# Side-chain replacements in a minibinder for a YlxR family protein

The target was a bacterial YlxR family protein.

Target sequence: MPTRTCVGCRRARPAGELVRLAASGGVLAVDRHGRLGGRGVYLCPDPSCVRAALRRRGLFSAALRRRVAVPDADTLVAAVVGGAEAAPRETTMPCGRAAGEK

Starting binder sequence: MKFKNKKELKKFIKKRLKEEYGEAAKTGYWLIDEYIPDDDKEPSDEEIKDAIYDAASIAVHVENGDYDYGNSEESKKIIEETTNEIFNLIKQ

The two are predicted to dock like this:
Amino acid sequence: MPTRTCVGCRRARPAGELVRLAASGGVLAVDRHGRLGGRGVYLCPDPSCVRAALRRRGLFSAALRRRVAVPDADTLVAAVVGGAEAAPRETTMPCGRAAGEK
Amino acid sequence: MKFKNKKELKKFIKKRLKEEYGEAAKTGYWLIDEYIPDDDKEPSDEEIKDAIYDAASIAVHVENGDYDYGNSEESKKIIEETTNEIFNLIKQ
């Protein structure tokens, strides 16, 4: 089982305990099933690690060796912590009610 | 401080990282520019350390040739030592 480093907290942990992210269509996306090819980075499934990584967001592109657009904090936290699919590539917000549900 | 401006500070960091990691250091140079932008704000100690650490971490990752990002515990210790050495030179 390979050990990977969380971008946020810099702790080394078994890769199975971390969430893998990779580039998909020029955007940083969660890759829960290992279907995104190319290089990967890892985050603890923890909002604090996501937010810490976002303060150093250039590291994502450096580690992936290509420029990626990094989603906003709420989107990335939901994807990494909430078990959502890879970050959306399309999607328009359907209505204000959905945006207001926090 | 020891440096006339942030441009000279960043040049020093890049030079030290190249001395330590050779060509592998170049992959992370732009992180130093991102973390320490050329504006009129003084960088914090944490911003300086993060720039050194993340650039060194990338250099080690490049040298190891792994596809996915990660550093072993031994490599992390070496990266921490490099970061502290360069940071201390900056602050002396």

All structures and binding changes below were computed predictions, not experimental observations.

## Design 1

Given tyrosine 53 to tryptophan, valine 62 to aspartate and aspartate 66 to tryptophan, the binder was predicted to bind worse than the starting design, which remained the incumbent. Trp53 still lay against target Arg10, Trp66 kept the backbone hydrogen bond to target Arg39, and Asp62 gained a salt bridge with target Arg65. Elsewhere, binder Tyr35 lost its hydrogen bond to target Arg56 and binder Ile58 left target Leu59, perhaps outweighing the new charge pair.

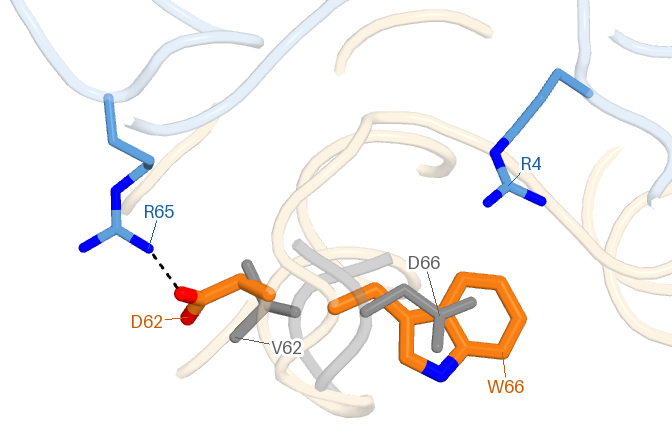
Aspartate 66 to tryptophan and valine 62 to aspartate, old side chains gray and new orange, with target Arg4 and Arg65 in blue. These views use one predicted model apiece and draw its polar contacts as dashes; a bond that most other predictions lack is treated as absent in the text.

## Design 2

The verdict on lysine 76 to tyrosine, in binder helix 4, was reduced predicted binding. A hydrogen bond to the backbone of target Arg10 gave way to packing. Although binder Glu34 gained a salt bridge with target Arg57, binder Tyr35 lost its hydrogen bond and Ile58 lost contact with target Leu59 and Ala63.

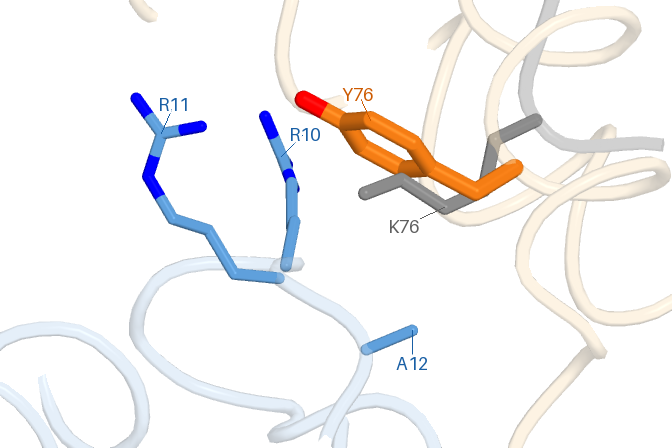
Lysine 76 to tyrosine, with target Arg10, Arg11 and Ala12.

## Design 3

The modelled effect of tyrosine 35 to phenylalanine, in binder helix 2, was much weaker engagement than the incumbent's. The ring still rested on target Arg56 but, lacking a hydroxyl, could not hydrogen-bond to its backbone. That bond probably mattered in this version of the interface.

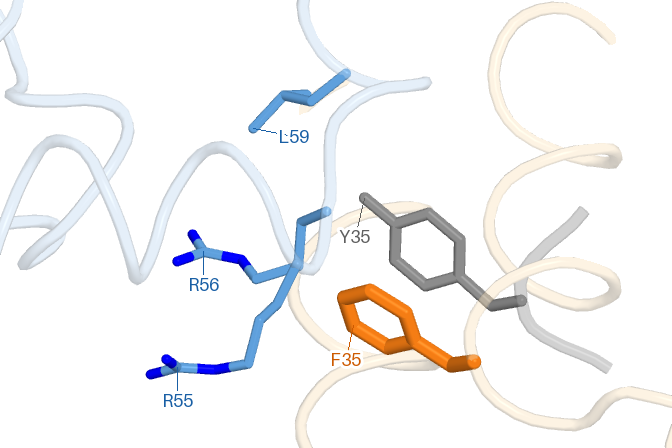
Tyrosine 35 to phenylalanine, with target Arg55, Arg56 and Leu59.

## Design 4

With leucine 31 to aspartate, aspartate 54 to alanine and tyrosine 69 to glutamate, the binder was expected to bind far worse. No reliable complex emerged. In the incumbent, Leu31 and Tyr69 covered largely nonpolar target surface, while Asp54 paired with target Arg10 and Arg56. Adding charge at nonpolar sites and removing it beside arginines could both have hurt.

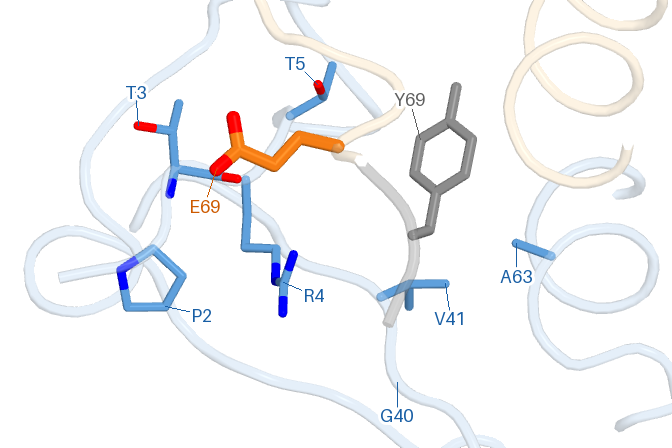
Tyrosine 69 to glutamate, overlaid on the incumbent's pose, with target Thr5, Gly40, Val41 and Ala63.

## Design 5

For leucine 31 to histidine, tyrosine 67 to phenylalanine and aspartate 68 to serine, the computed verdict was greatly reduced binding. The binder's placement was uncertain. Its loop residue Asp68 had formed a salt bridge with target Arg20 and hydrogen bonds to target Tyr42 and the Gly40 backbone. Neutral serine seemed unlikely to sustain that network, though its share of the loss was not isolated.

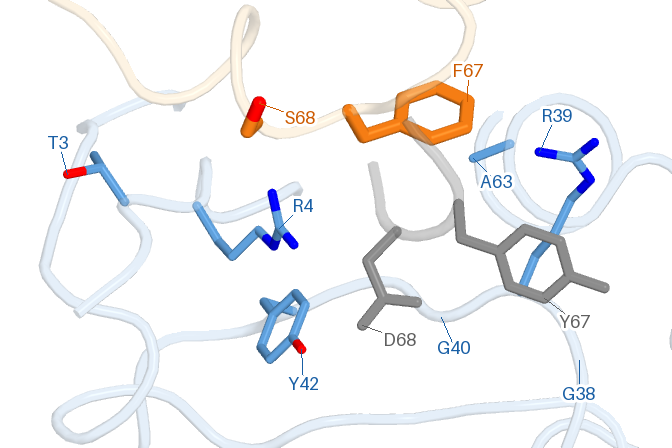
Aspartate 68 to serine and tyrosine 67 to phenylalanine, overlaid on the incumbent's pose, with target Arg39, Gly40 and Tyr42.

## Design 6

The effect of aspartate 54 to glutamate, in binder helix 3, was a large drop in predicted engagement. Asp54 had bridged target Arg10 and Arg56 while touching Leu59; the variant had no trustworthy pose. Since glutamate kept the charge and added only a methylene, the site appeared sensitive to side-chain length.

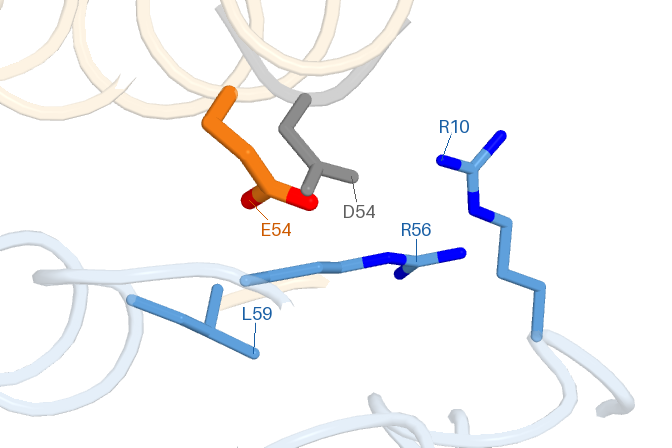
Aspartate 54 to glutamate, with target Arg10, Arg56 and Leu59.

## Design 7

Given leucine 31 to valine, the binder was predicted to bind worse. From helix 2, leucine had nestled against target Gly58, Leu59 and Ala62, which valine only grazed, apparently for lack of reach. Binder Trp30 also lost contact with target Gly58, while binder Glu34 gained it.

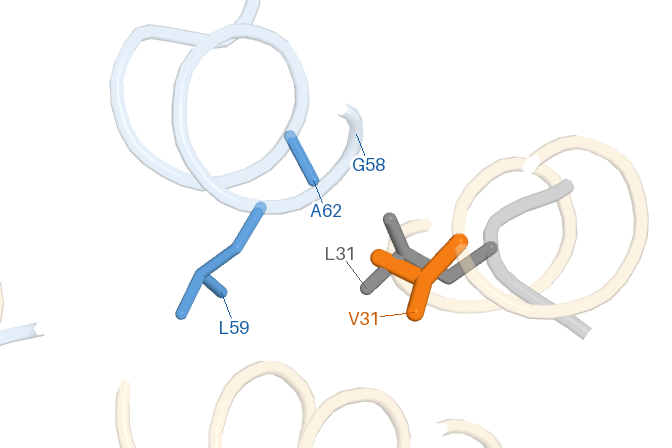
Leucine 31 to valine, with target Gly58, Leu59 and Ala62.

## Design 8

The verdict on tyrosine 53 to phenylalanine, valine 62 to alanine and tyrosine 69 to glutamate was sharply reduced predicted binding. Binder Tyr69 had packed against target Thr5, Val7, Val41 and Ala63 and shared a backbone hydrogen bond with Gly40. Glu69 held no lasting contact, and binder Tyr67 shifted from target Gly38 and Arg39 onto the vacated valines. Phe53 stayed on target Arg10 and position 62 remained marginal, making the loss of Tyr69 the likeliest, though unproven, cause.

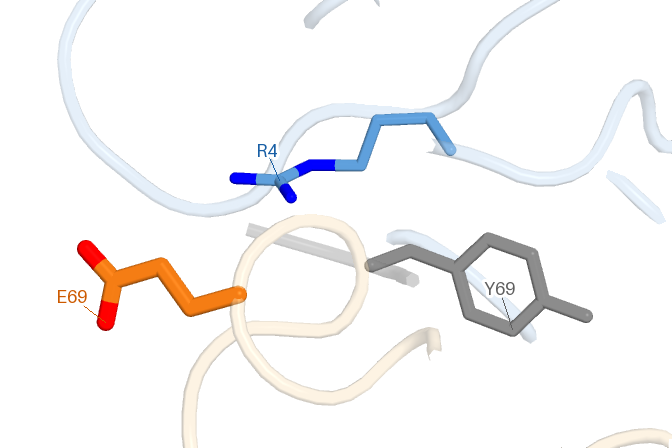
Tyrosine 69 to glutamate, with the old binder overlaid on the new pose and target Arg4 shown.

## Design 9

Together, tryptophan 30 to tyrosine, valine 62 to phenylalanine and tyrosine 69 to isoleucine lowered modelled engagement relative to the incumbent. Binder Tyr30 hydrogen-bonded to the target backbone at Gly58 and Ala62 but packed only against Ala62, while Phe62 settled on target Arg65. Of tyrosine's target partners, Ile69 retained just Ala63. The gains apparently did not offset the lost contacts.

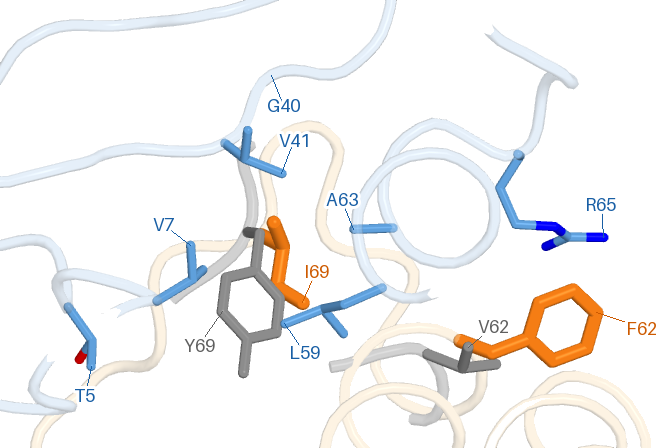
Tyrosine 69 to isoleucine and valine 62 to phenylalanine, with target Val7, Val41, Ala63 and Arg65.

## Design 10

With leucine 31 to tyrosine, histidine 61 to tyrosine and tyrosine 67 to serine, the binder was expected to bind much worse. It could not be placed confidently. Larger rings at binder positions 31 and 61 may have crowded the interface, and serine may have forfeited packing against target Gly38 and Arg39.

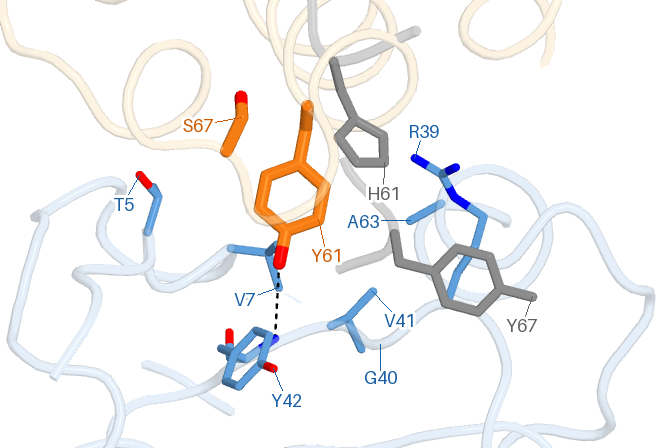
Histidine 61 to tyrosine and tyrosine 67 to serine, with target Arg39, Gly40 and Ala63.

## Design 11

The verdict on tyrosine 67 to isoleucine was improved predicted binding, and this design became the incumbent. The binder's loop residue gave up target Gly38, stayed against target Arg39 and gained a hydrogen bond to it through its own backbone. A beta-branched side chain may have favored a loop shape suited to that bond.

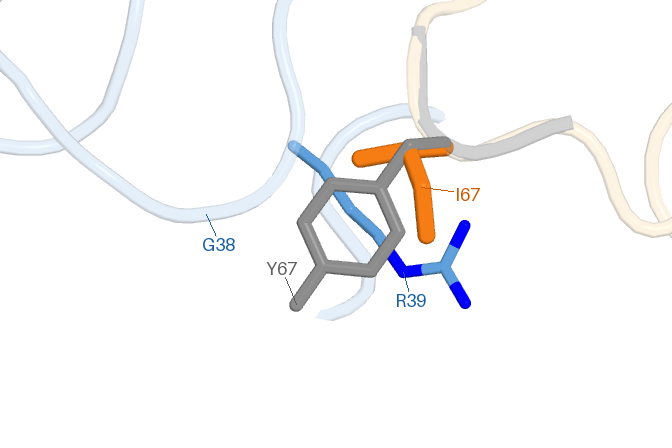
Tyrosine 67 to isoleucine, with target Gly38 and Arg39.

## Design 12

The computed effect of tyrosine 35 to glutamine, aspartate 50 to tryptophan and tyrosine 69 to isoleucine was far weaker engagement than the new incumbent's. No dependable pose remained. The replacements removed the binder's ring on target Arg56, a charge partner for target Arg10, and the ring over target Val7 and Val41. Any of these could have contributed.

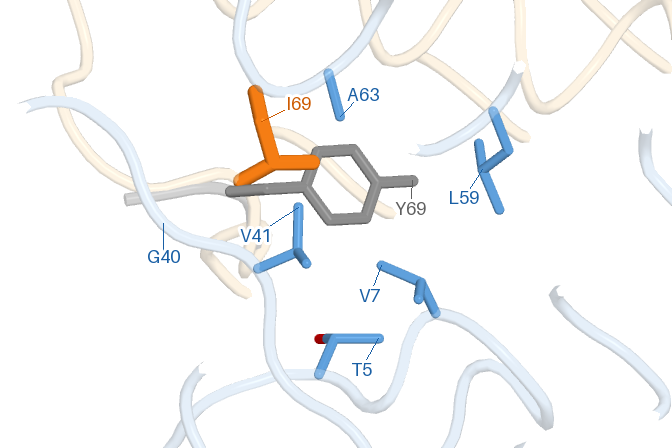
Tyrosine 69 to isoleucine, with target Val7, Val41 and Ala63.

## Design 13

Given leucine 31 to lysine, the binder was predicted to bind far worse. Its position on the target became unclear. Lysine's charge was probably ill-suited to burial against target Leu59 and Ala62, particularly on a surface already rich in arginine.

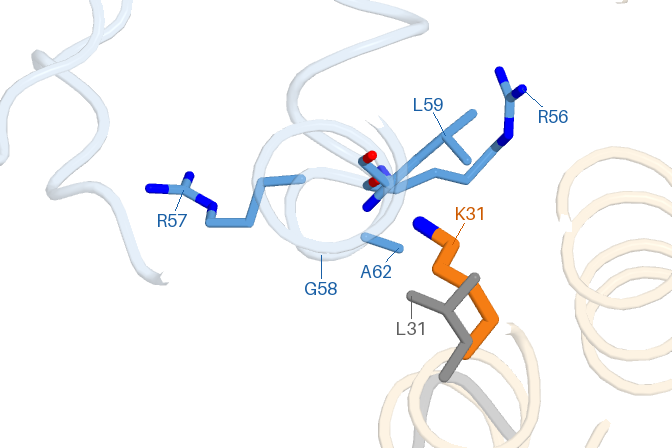
Leucine 31 to lysine, overlaid on the incumbent's pose, with target Gly58, Leu59 and Ala62.

## Design 14

For aspartate 50 to asparagine, isoleucine 67 to phenylalanine and aspartate 68 to glutamate, the verdict was reduced predicted binding. Binder Asn50 offered target Arg10 a hydrogen bond in place of a salt bridge and no longer packed against target Arg56. Glu68 kept target Arg20 and Tyr42 but lost Gly40, whose backbone instead bonded to that of binder Phe67. Weaker charge pairing and a rearranged loop were both plausible causes.

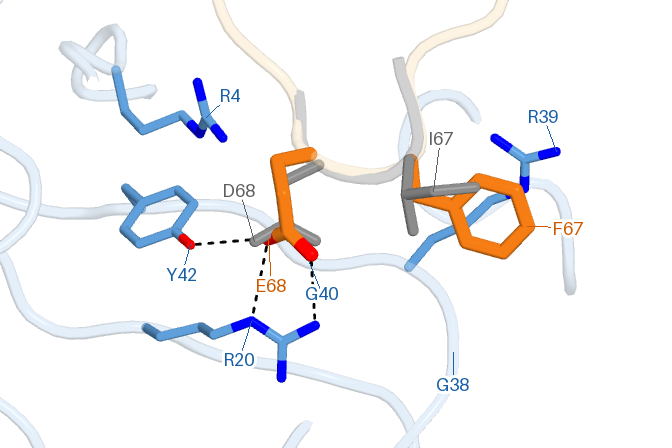
Aspartate 68 to glutamate and isoleucine 67 to phenylalanine, with target Arg20, Arg39, Gly40 and Tyr42.

## Design 15

Together, isoleucine 67 to valine, asparagine 71 to glutamine and glutamate 73 to tryptophan improved modelled engagement, and all were carried into the new incumbent. Binder Val67 preserved the contacts with target Arg39. Gln71 leaned on target Arg4, while binder Gly70 took over backbone bonding to target Thr5. In helix 4, where glutamate had only brushed target Ala12, Trp73 covered both Ala12 and Thr3. These additions apparently outweighed losing binder Tyr35's hydrogen bond and Ile58's packing against target Leu59 and Ala63, though no single replacement could be credited.

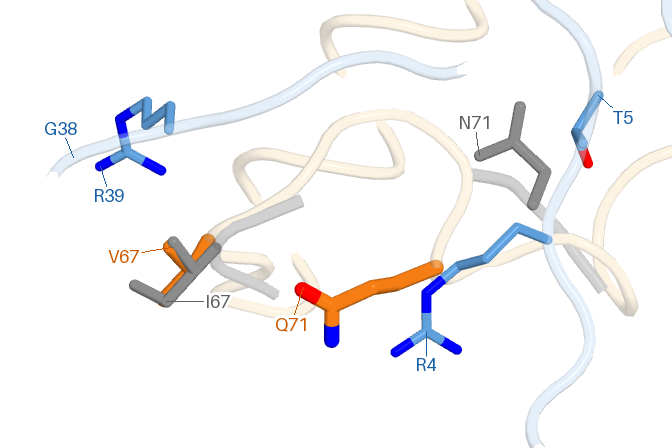
Isoleucine 67 to valine and asparagine 71 to glutamine, with target Arg4, Thr5, Gly38 and Arg39.

## Design 16

With tryptophan 30 to glutamate, aspartate 50 to tyrosine and tyrosine 69 to glutamate, the binder was expected to bind far worse. No convincing complex was obtained. Binder Trp30 had covered target Gly58, Ser61 and Ala62. Exchanging it and Tyr69 for acids probably stripped away nonpolar packing, while Tyr50 could not form a salt bridge with target Arg10.

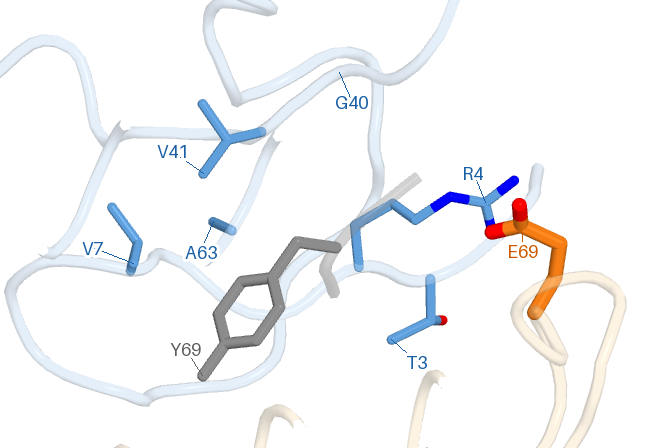
Tyrosine 69 to glutamate, overlaid on the incumbent's pose, with target Val7, Val41 and Ala63.

## What the predictions favored

Design 15 was the best overall, with a confidently modelled interface and far better predicted binding than the start. Its net replacements were tyrosine 67 to valine, asparagine 71 to glutamine and glutamate 73 to tryptophan.

Final binder sequence: MKFKNKKELKKFIKKRLKEEYGEAAKTGYWLIDEYIPDDDKEPSDEEIKDAIYDAASIAVHVENGDVDYGQSWESKKIIEETTNEIFNLIKQ

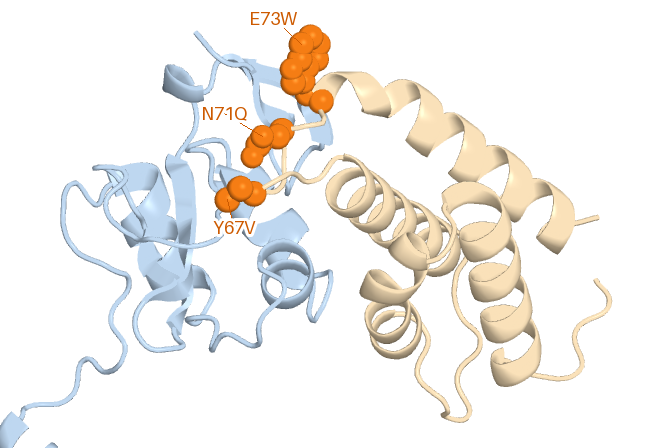
The final complex, target pale blue and binder pale orange, with side chains that differ from the start as orange spheres.

The predictions favored short acids facing target arginines: binder Asp54 between Arg10 and Arg56 and, on evidence from combined replacements only, Asp50 at Arg10 and Asp68 at Arg20. Nonpolar patches called for fitted hydrophobic side chains, with binder Trp30 and Leu31 around target Gly58 and Ala62, and binder Tyr69 over target Val7, Val41 and Ala63. Tyrosine was preferred at binder position 35, although its hydrogen bond was absent from the final model. Position 67 favored a beta-branched aliphatic residue, and Val67, Gln71 and Trp73 helped as a group.

The changes to avoid in the binder were shortening or charging Leu31, lengthening Asp54 and removing Tyr35's hydroxyl. Every design that replaced Tyr69 also fared worse, always alongside other changes. Despite the target's many arginines, the predictions did not favor placing acids over its nonpolar patches.